The target was an HxlR family transcriptional regulator from Cyanobacteriota. Its site combined helices, strands and a proline-bearing loop, with several arginines alongside nonpolar patches.

The target sequence was: MPMPHPSNGTKLDCPVHLVLSYIGSKWAILILQELFQGSRRTNEFLSALPGISTKTLTARLRELESYGLVKRTVFPEVPPRVEYSLTAKGREVQPIMAALNQVGQHWLTHSPGDSRSDAPGKRPTTLYGPRSRS

The starting design, a helical minibinder of 89 residues, was: SGEEEEARRLVKGWVKALNDPGLPDEKKLDSMIDMAAYALEFPDVAKELAKETTKAVEKVAKNASPELKEPIKKKEKEIKQIIKEAKAQ

Structure prediction before any mutation:
Amino acid sequence: MPMPHPSNGTKLDCPVHLVLSYIGSKWAILILQELFQGSRRTNEFLSALPGISTKTLTARLRELESYGLVKRTVFPEVPPRVEYSLTAKGREVQPIMAALNQVGQHWLTHSPGDSRSDAPGKRPTTLYGPRSRS
Amino acid sequence: SGEEEEARRLVKGWVKALNDPGLPDEKKLDSMIDMAAYALEFPDVAKELAKETTKAVEKVAKNASPELKEPIKKKEKEIKQIIKEAKAQ
């Protein structure tokens, strides 16, 4: 399939940018991580993700649902129950979750006192030129 | 929309369940959490059913068991705020 030219417009031509537009918010990845463990009710998210408000959780779930990554299922029992689960498309995020976990585990067990803890030091070369290399 | 109509139906049935004295407070709390996160996010539903929803959650909070009183009161306040914001639109 032909790839469109990158443009200076607002279209999401870059595959990484497209994925980040879906899951790049603070809570989106963590919500998806919960759903890899199974379907979840709202209170299970609130318990697993301390600090998230109901309003923020609702907005993120609605976005993920609109992107086709999450499915909402309403069970008409008394009182009604609502559960969320991953779609097939949502499960495609699994390699990203695995990579994040691998890097995070490495950082948690290897704390060499590098630039991560001293972020304000001299680091300009990594901010200016190397970003434009591919 | 079909989703909004589903939400309206769910809130009506949910309010009736909240008013049922035989329903355990834990189930009432879980349903308040679900409805705040889903059905009440539709402003027209929250506005239409504001009076009966407010009355029902206030009654649940007033009558809540000691173990669940604090979390139920917290969710009652959140639901009332959602309704207040929906009315402001």

Every structure and every verdict on binding here came from computation, not measurement.

At the start, binder L10, W14, A17, L23, S31 and M35 gathered around target P79 and P80. On binder helix 2, D34 formed a salt bridge with target R41, and both touched V82 and hydrogen-bonded to its backbone. Binder Y38 and E41 met target R72. Each trial made replacements in the working design, meaning the best binder so far, and only predicted improvements were kept.

The first trial combined L10Y, D34W and E78S, and was classed as sharply reducing predicted affinity. No reliable complex emerged. Tryptophan could not have preserved binder D34's salt bridge to target R41, a plausible cause, although the other replacements also altered contacting residues.

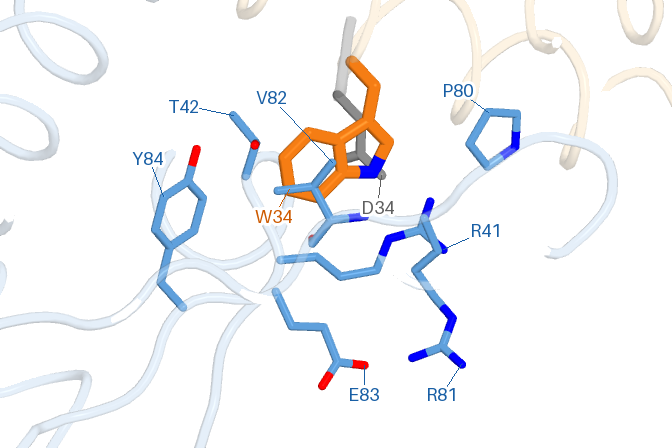
D34W is overlaid on the earlier pose near target R41 and V82, with the old side chain gray, the new one orange and target residues blue. Each close-up shows one of several predicted models, with close polar atoms joined by dashes; only those that persist from model to model count as bonds in the text.

Incorporating L23M, D34W and Y38W was predicted to reduce affinity greatly. Again the binder could not be placed with confidence. Bulky rings facing target R41 and R72 may have been hard to accommodate, but no replacement was isolated.

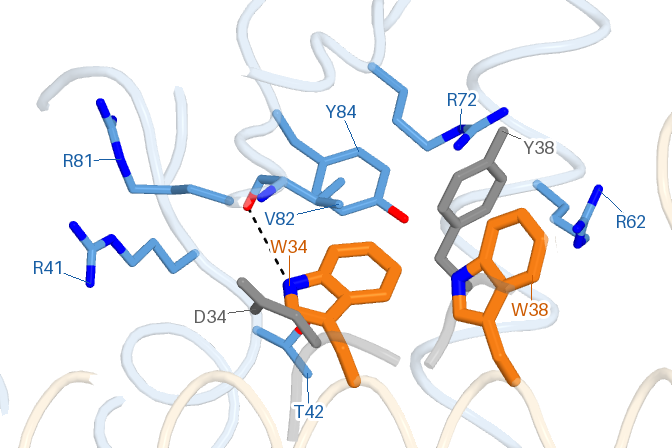
D34W and Y38W are shown with target R41, R72 and V82.

It seemed that M35E, A37L and K75R together were highly unfavorable to modelled binding. The pose was uncertain. Binder M35 had rested on target P80, where a charge might be unwelcome, and A37 had sat against target T42 and T58, where leucine might lack room.

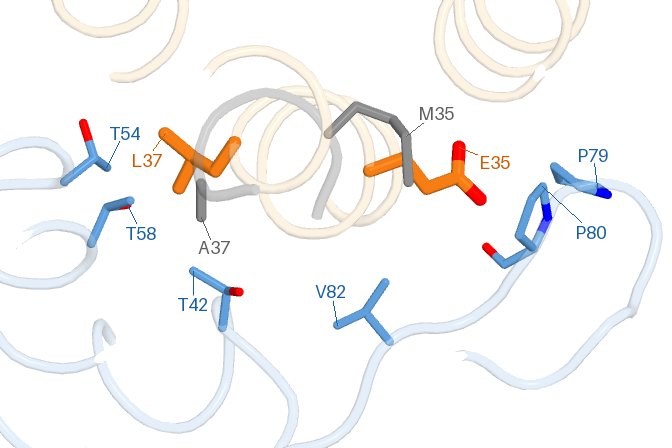
A37L and M35E are shown with target T42, T58 and P80.

E78D, tried alone, was classed as about neutral for predicted affinity. Binder E78, on helix 4, had hydrogen-bonded to target T54, whereas the shorter aspartate made no lasting contact. That bond apparently contributed little. The starting design remained the working design.

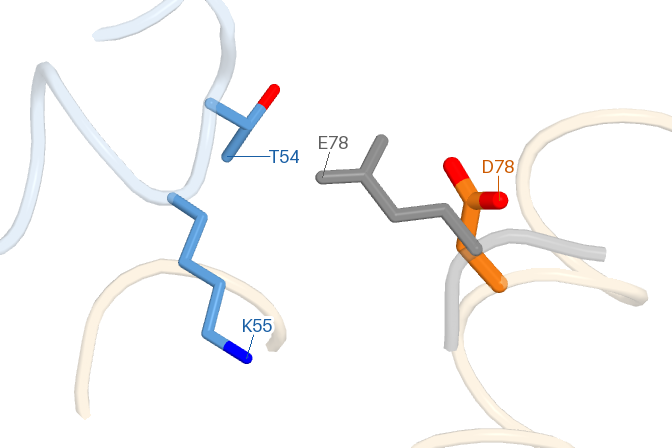
E78D is shown with target T54 and K55.

Incorporating I33G, A37V and E41Q, all on helix 2, was predicted to boost affinity. Glycine gave up most of isoleucine's contact with target T42 and N43. Valine lay against target T42 and T58, without alanine's backbone hydrogen bond, and glutamine traded the salt bridge to target R72 for contact with T58 and R62. Meanwhile, binder L29 gained a backbone hydrogen bond to target N43, and binder D30 settled against target R41. The helix may have seated better, though no single replacement could take credit. All three entered the working design.

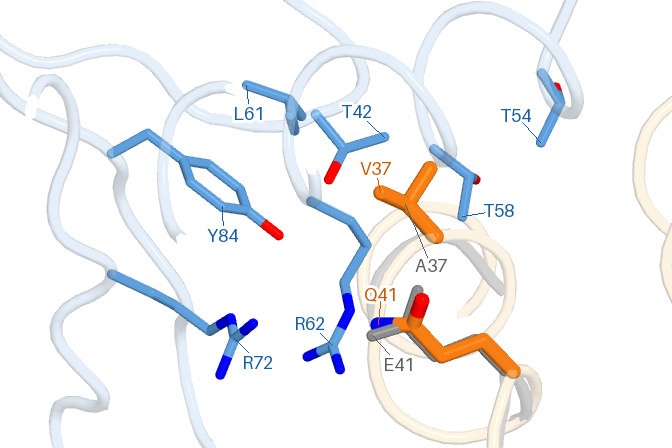
A37V and E41Q are shown with target T42, T58, R62 and R72.

L10F, placed in this new working design, appeared unfavorable to predicted binding. On helix 1, phenylalanine touched target V74 and P80 just as leucine had, so the contacts did not explain the decline.

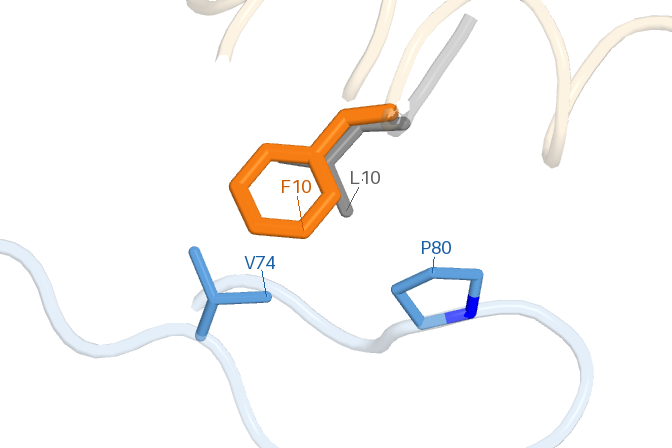
L10F is shown with target V74 and P80.

The pair E6D and D34T was classed as strongly lowering computed affinity. Binder position 6 lost only a faint contact with target V74. Threonine at 34 still touched target V82, but lost the hydrogen bond to its backbone and the salt bridge to R41. Binder L29's bond to target N43 also gave way to one from D30. Losing aspartate's polar contacts seemed the likelier cause.

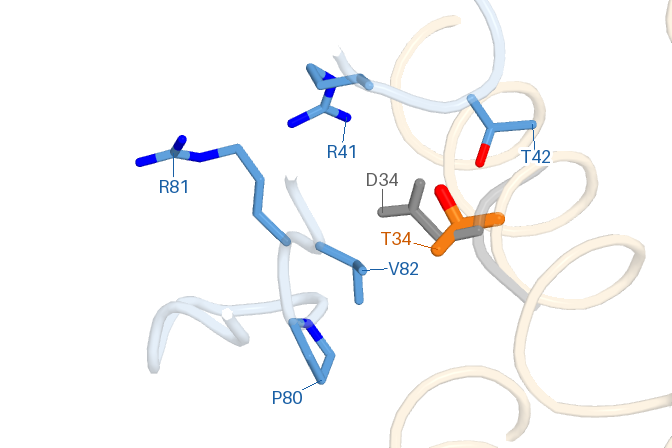
D34T is shown with target R41 and V82.

Introducing G13N and S31E was expected to reduce affinity. Binder N13 pressed closer to target P80, while E31 met target P79 and formed a salt bridge with R41. However, binder D30 lost its hold on that arginine, so the new acid may merely have displaced an existing partner.

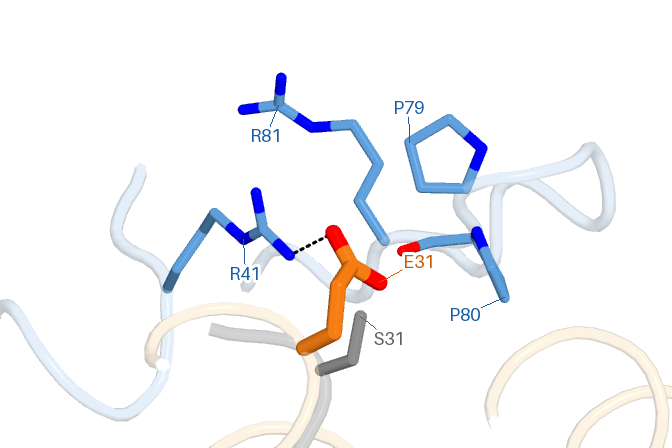
S31E is shown with target R41 and P79.

E3F with Y38K looked very unfavorable to modelled binding, and gave no trustworthy pose. Binder E3 had formed a salt bridge with target R72, and Y38 had leaned on and hydrogen-bonded to the same residue. Removing an acid while adding a positive charge near an arginine was probably a poor electrostatic match.

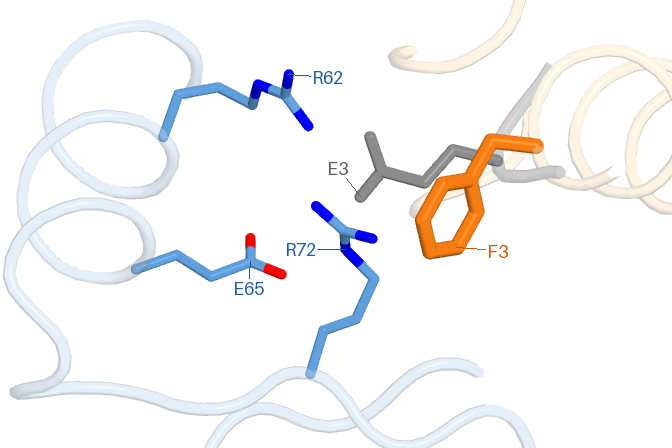
E3F is overlaid on the earlier pose near target R62, E65 and R72.

The trial of E6Y, L10A and L23R was classed as greatly reducing predicted affinity. Alanine kept contact with target P80 but no longer reached V74, which binder Y6 and Y38 now touched. Arginine lay against target P79, as leucine had. The added contacts perhaps could not make up for removing leucines from this nonpolar patch.

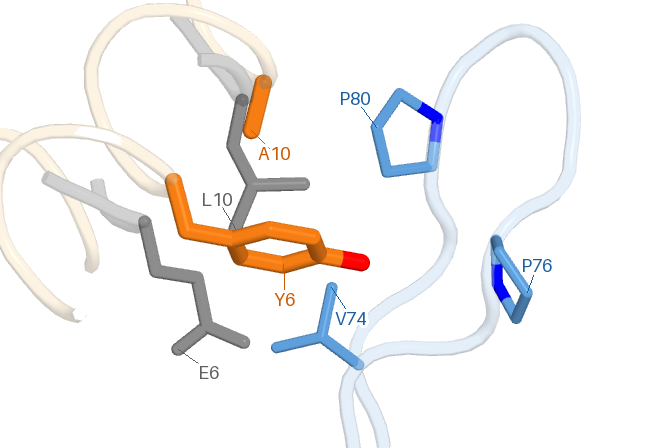
L10A and E6Y are shown with target V74 and P80.

Incorporating G33S and F42Y was predicted to leave affinity about unchanged. Serine fitted against target T42 and hydrogen-bonded to N43, while the loop tyrosine only grazed target R62 and R72. Binder D30 and D34 gained hydrogen bonds, but L29 lost its own. New polar contacts may only have repaid the cost of shedding water, and neither replacement was kept.

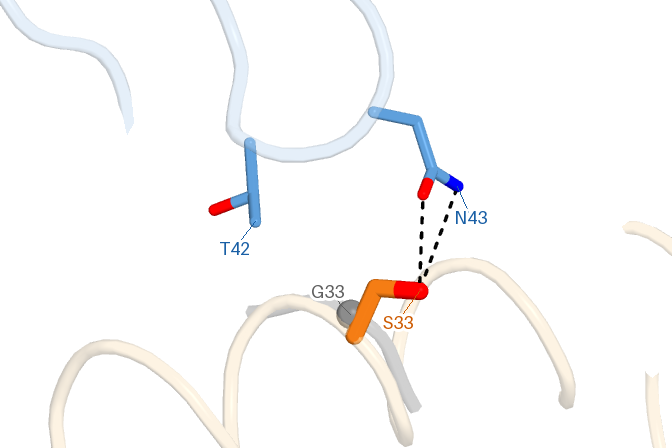
G33S is shown with target T42 and N43.

It seemed that A17F, on helix 1, was unfavorable to computed binding. The ring kept alanine's contact with target P79 and reached V78, but binder W14 lost its hydrogen bond to the target P80 backbone and its contact with V82. The extra bulk may have nudged a useful neighbor out of place.

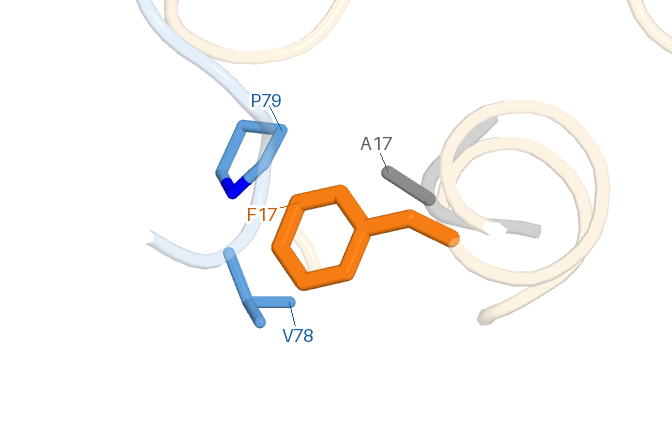
A17F is shown with target V78 and P79.

S31M with Y38W was classed as lowering predicted affinity. Methionine made fuller contact with target P79, and tryptophan stayed against target R72 without tyrosine's hydrogen bond. Binder D34 also let go of target V82 and bonded to T42, suggesting that the larger side chains had shifted helix 2.

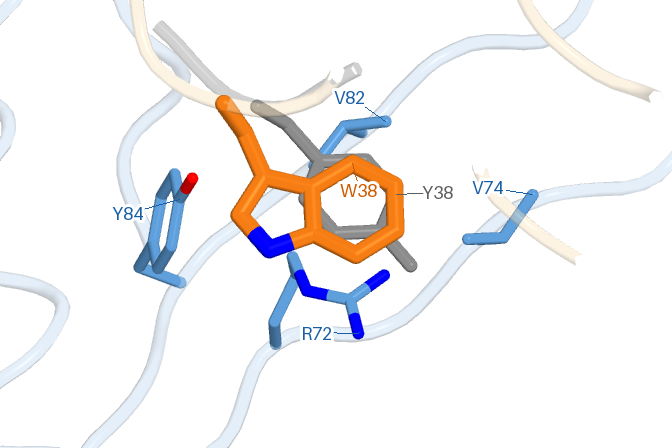
Y38W is shown with target R72 and V82.

Incorporating E6Y, D34Y and V37S was predicted to cut affinity severely. No dependable pose was available to inspect. The variant lacked both the aspartate that had paired with target R41 and the valine that had covered T42 and T58, and either loss could have mattered.

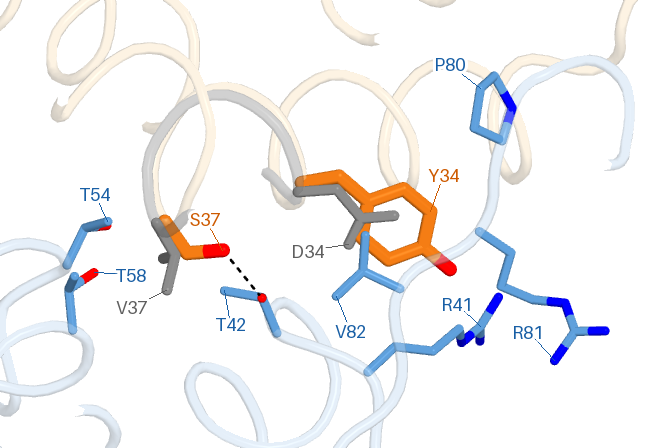
D34Y and V37S are shown with target R41, T42, T58 and V82.

L10F with D34Y appeared strongly unfavorable to modelled binding. Phenylalanine retained target V74 and P80. Tyrosine spread across target R41, R81 and V82, but without aspartate's salt bridge or hydrogen bond. Since L10F alone had cost less, D34Y probably added to the damage, its broad ring being a poor substitute for a well-placed charge.

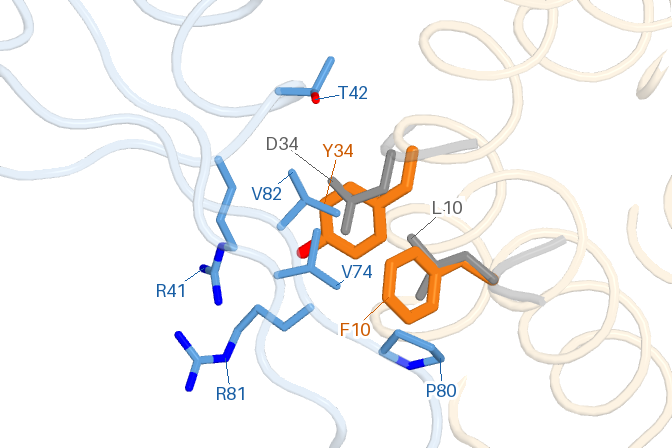
D34Y and L10F are shown with target R41, V74, P80 and V82.

D30N was classed as roughly neutral for predicted affinity and was not kept. Asparagine still rested on target R41, though the salt bridge disappeared. This charge seemed dispensable, perhaps because binder D34 already paired with the same arginine.

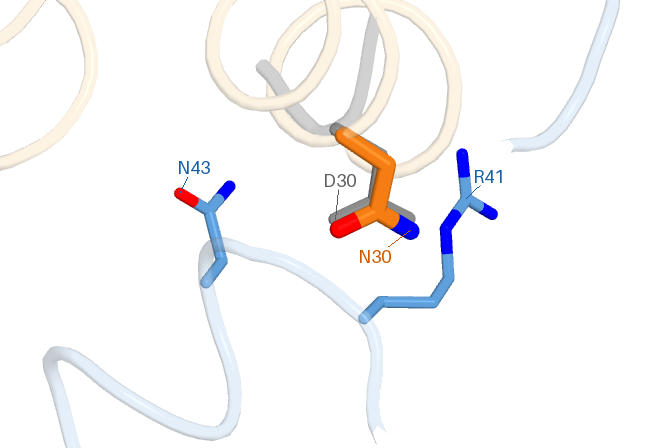
D30N is shown with target R41 and N43.

Introducing E26D and K75Q was expected to raise affinity. Neither acid at binder position 26 touched the target consistently. On helix 4, glutamine exchanged lysine's hydrogen bond to target T54 for one to N43, and the backbone of binder V37 gained one to target T58. Less positive charge near an arginine-rich surface may have helped, but the replacements were not tested separately. Both joined the working design.

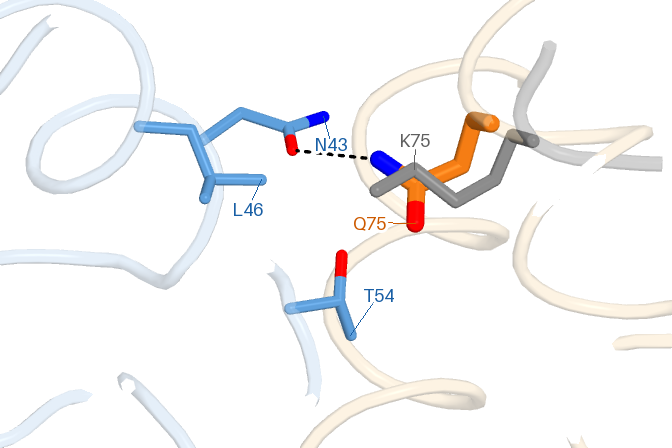
K75Q is shown with target N43, L46 and T54.

It seemed that Q41E, placed in that working design, was highly favorable to predicted binding, and it was kept. Glutamate retained glutamine's contact with target T58 and added salt bridges to R62 and R72, apparently outweighing the like charge of nearby target E65. Binder Y38 gained contact with target V82, and L40 with T54 and K55, while binder E3 left target R72. Restoring the original glutamate suggested that the earlier gain had come from I33G, A37V or both, although the background had since changed.

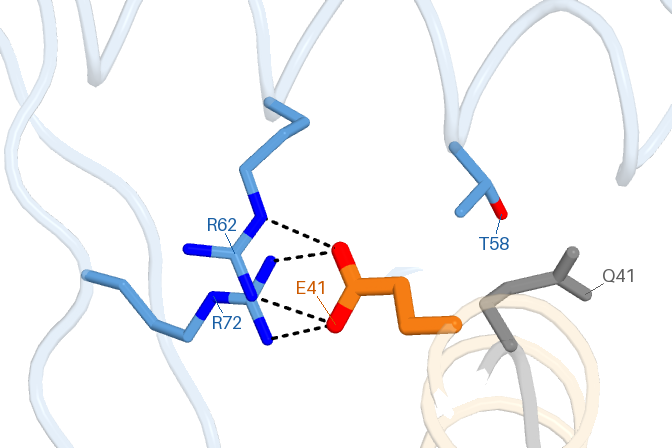
Q41E is shown with target T58, R62 and R72.

The best design overall carried E26D, I33G, A37V and K75Q. It had a confidently modelled interface and was predicted to bind far better than the start.

Its sequence was: SGEEEEARRLVKGWVKALNDPGLPDDKKLDSMGDMAVYALEFPDVAKELAKETTKAVEKVAKNASPELKEPIKKQEKEIKQIIKEAKAQ

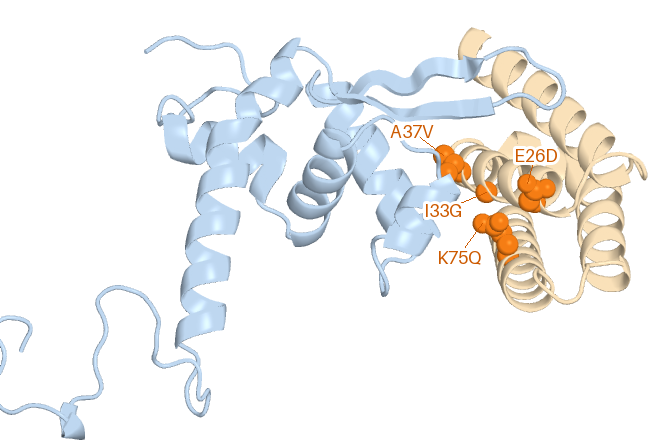
The final complex is shown with the target pale blue, the binder pale orange and side chains that differ from the start as orange spheres.

For this target, the predictions favored well-placed acids on binder helix 2: D34 facing target R41 and the V82 backbone, and E41 between target R62 and R72, with binder Y38 hydrogen-bonding alongside. Around target V74, P79 and P80, they favored closely fitted nonpolar residues, with leucine at binder position 10 and a small alanine at 17 beside W14. Glycine or serine at 33, valine at 37 and glutamine at 75 also fared well, though only tested in combinations, while the charge of binder D30 and the hydrogen bond of E78 mattered little. The predictions argued against replacing D34, adding bulk at 10 or 17 and, less certainly, bringing positive charge toward the target's arginines.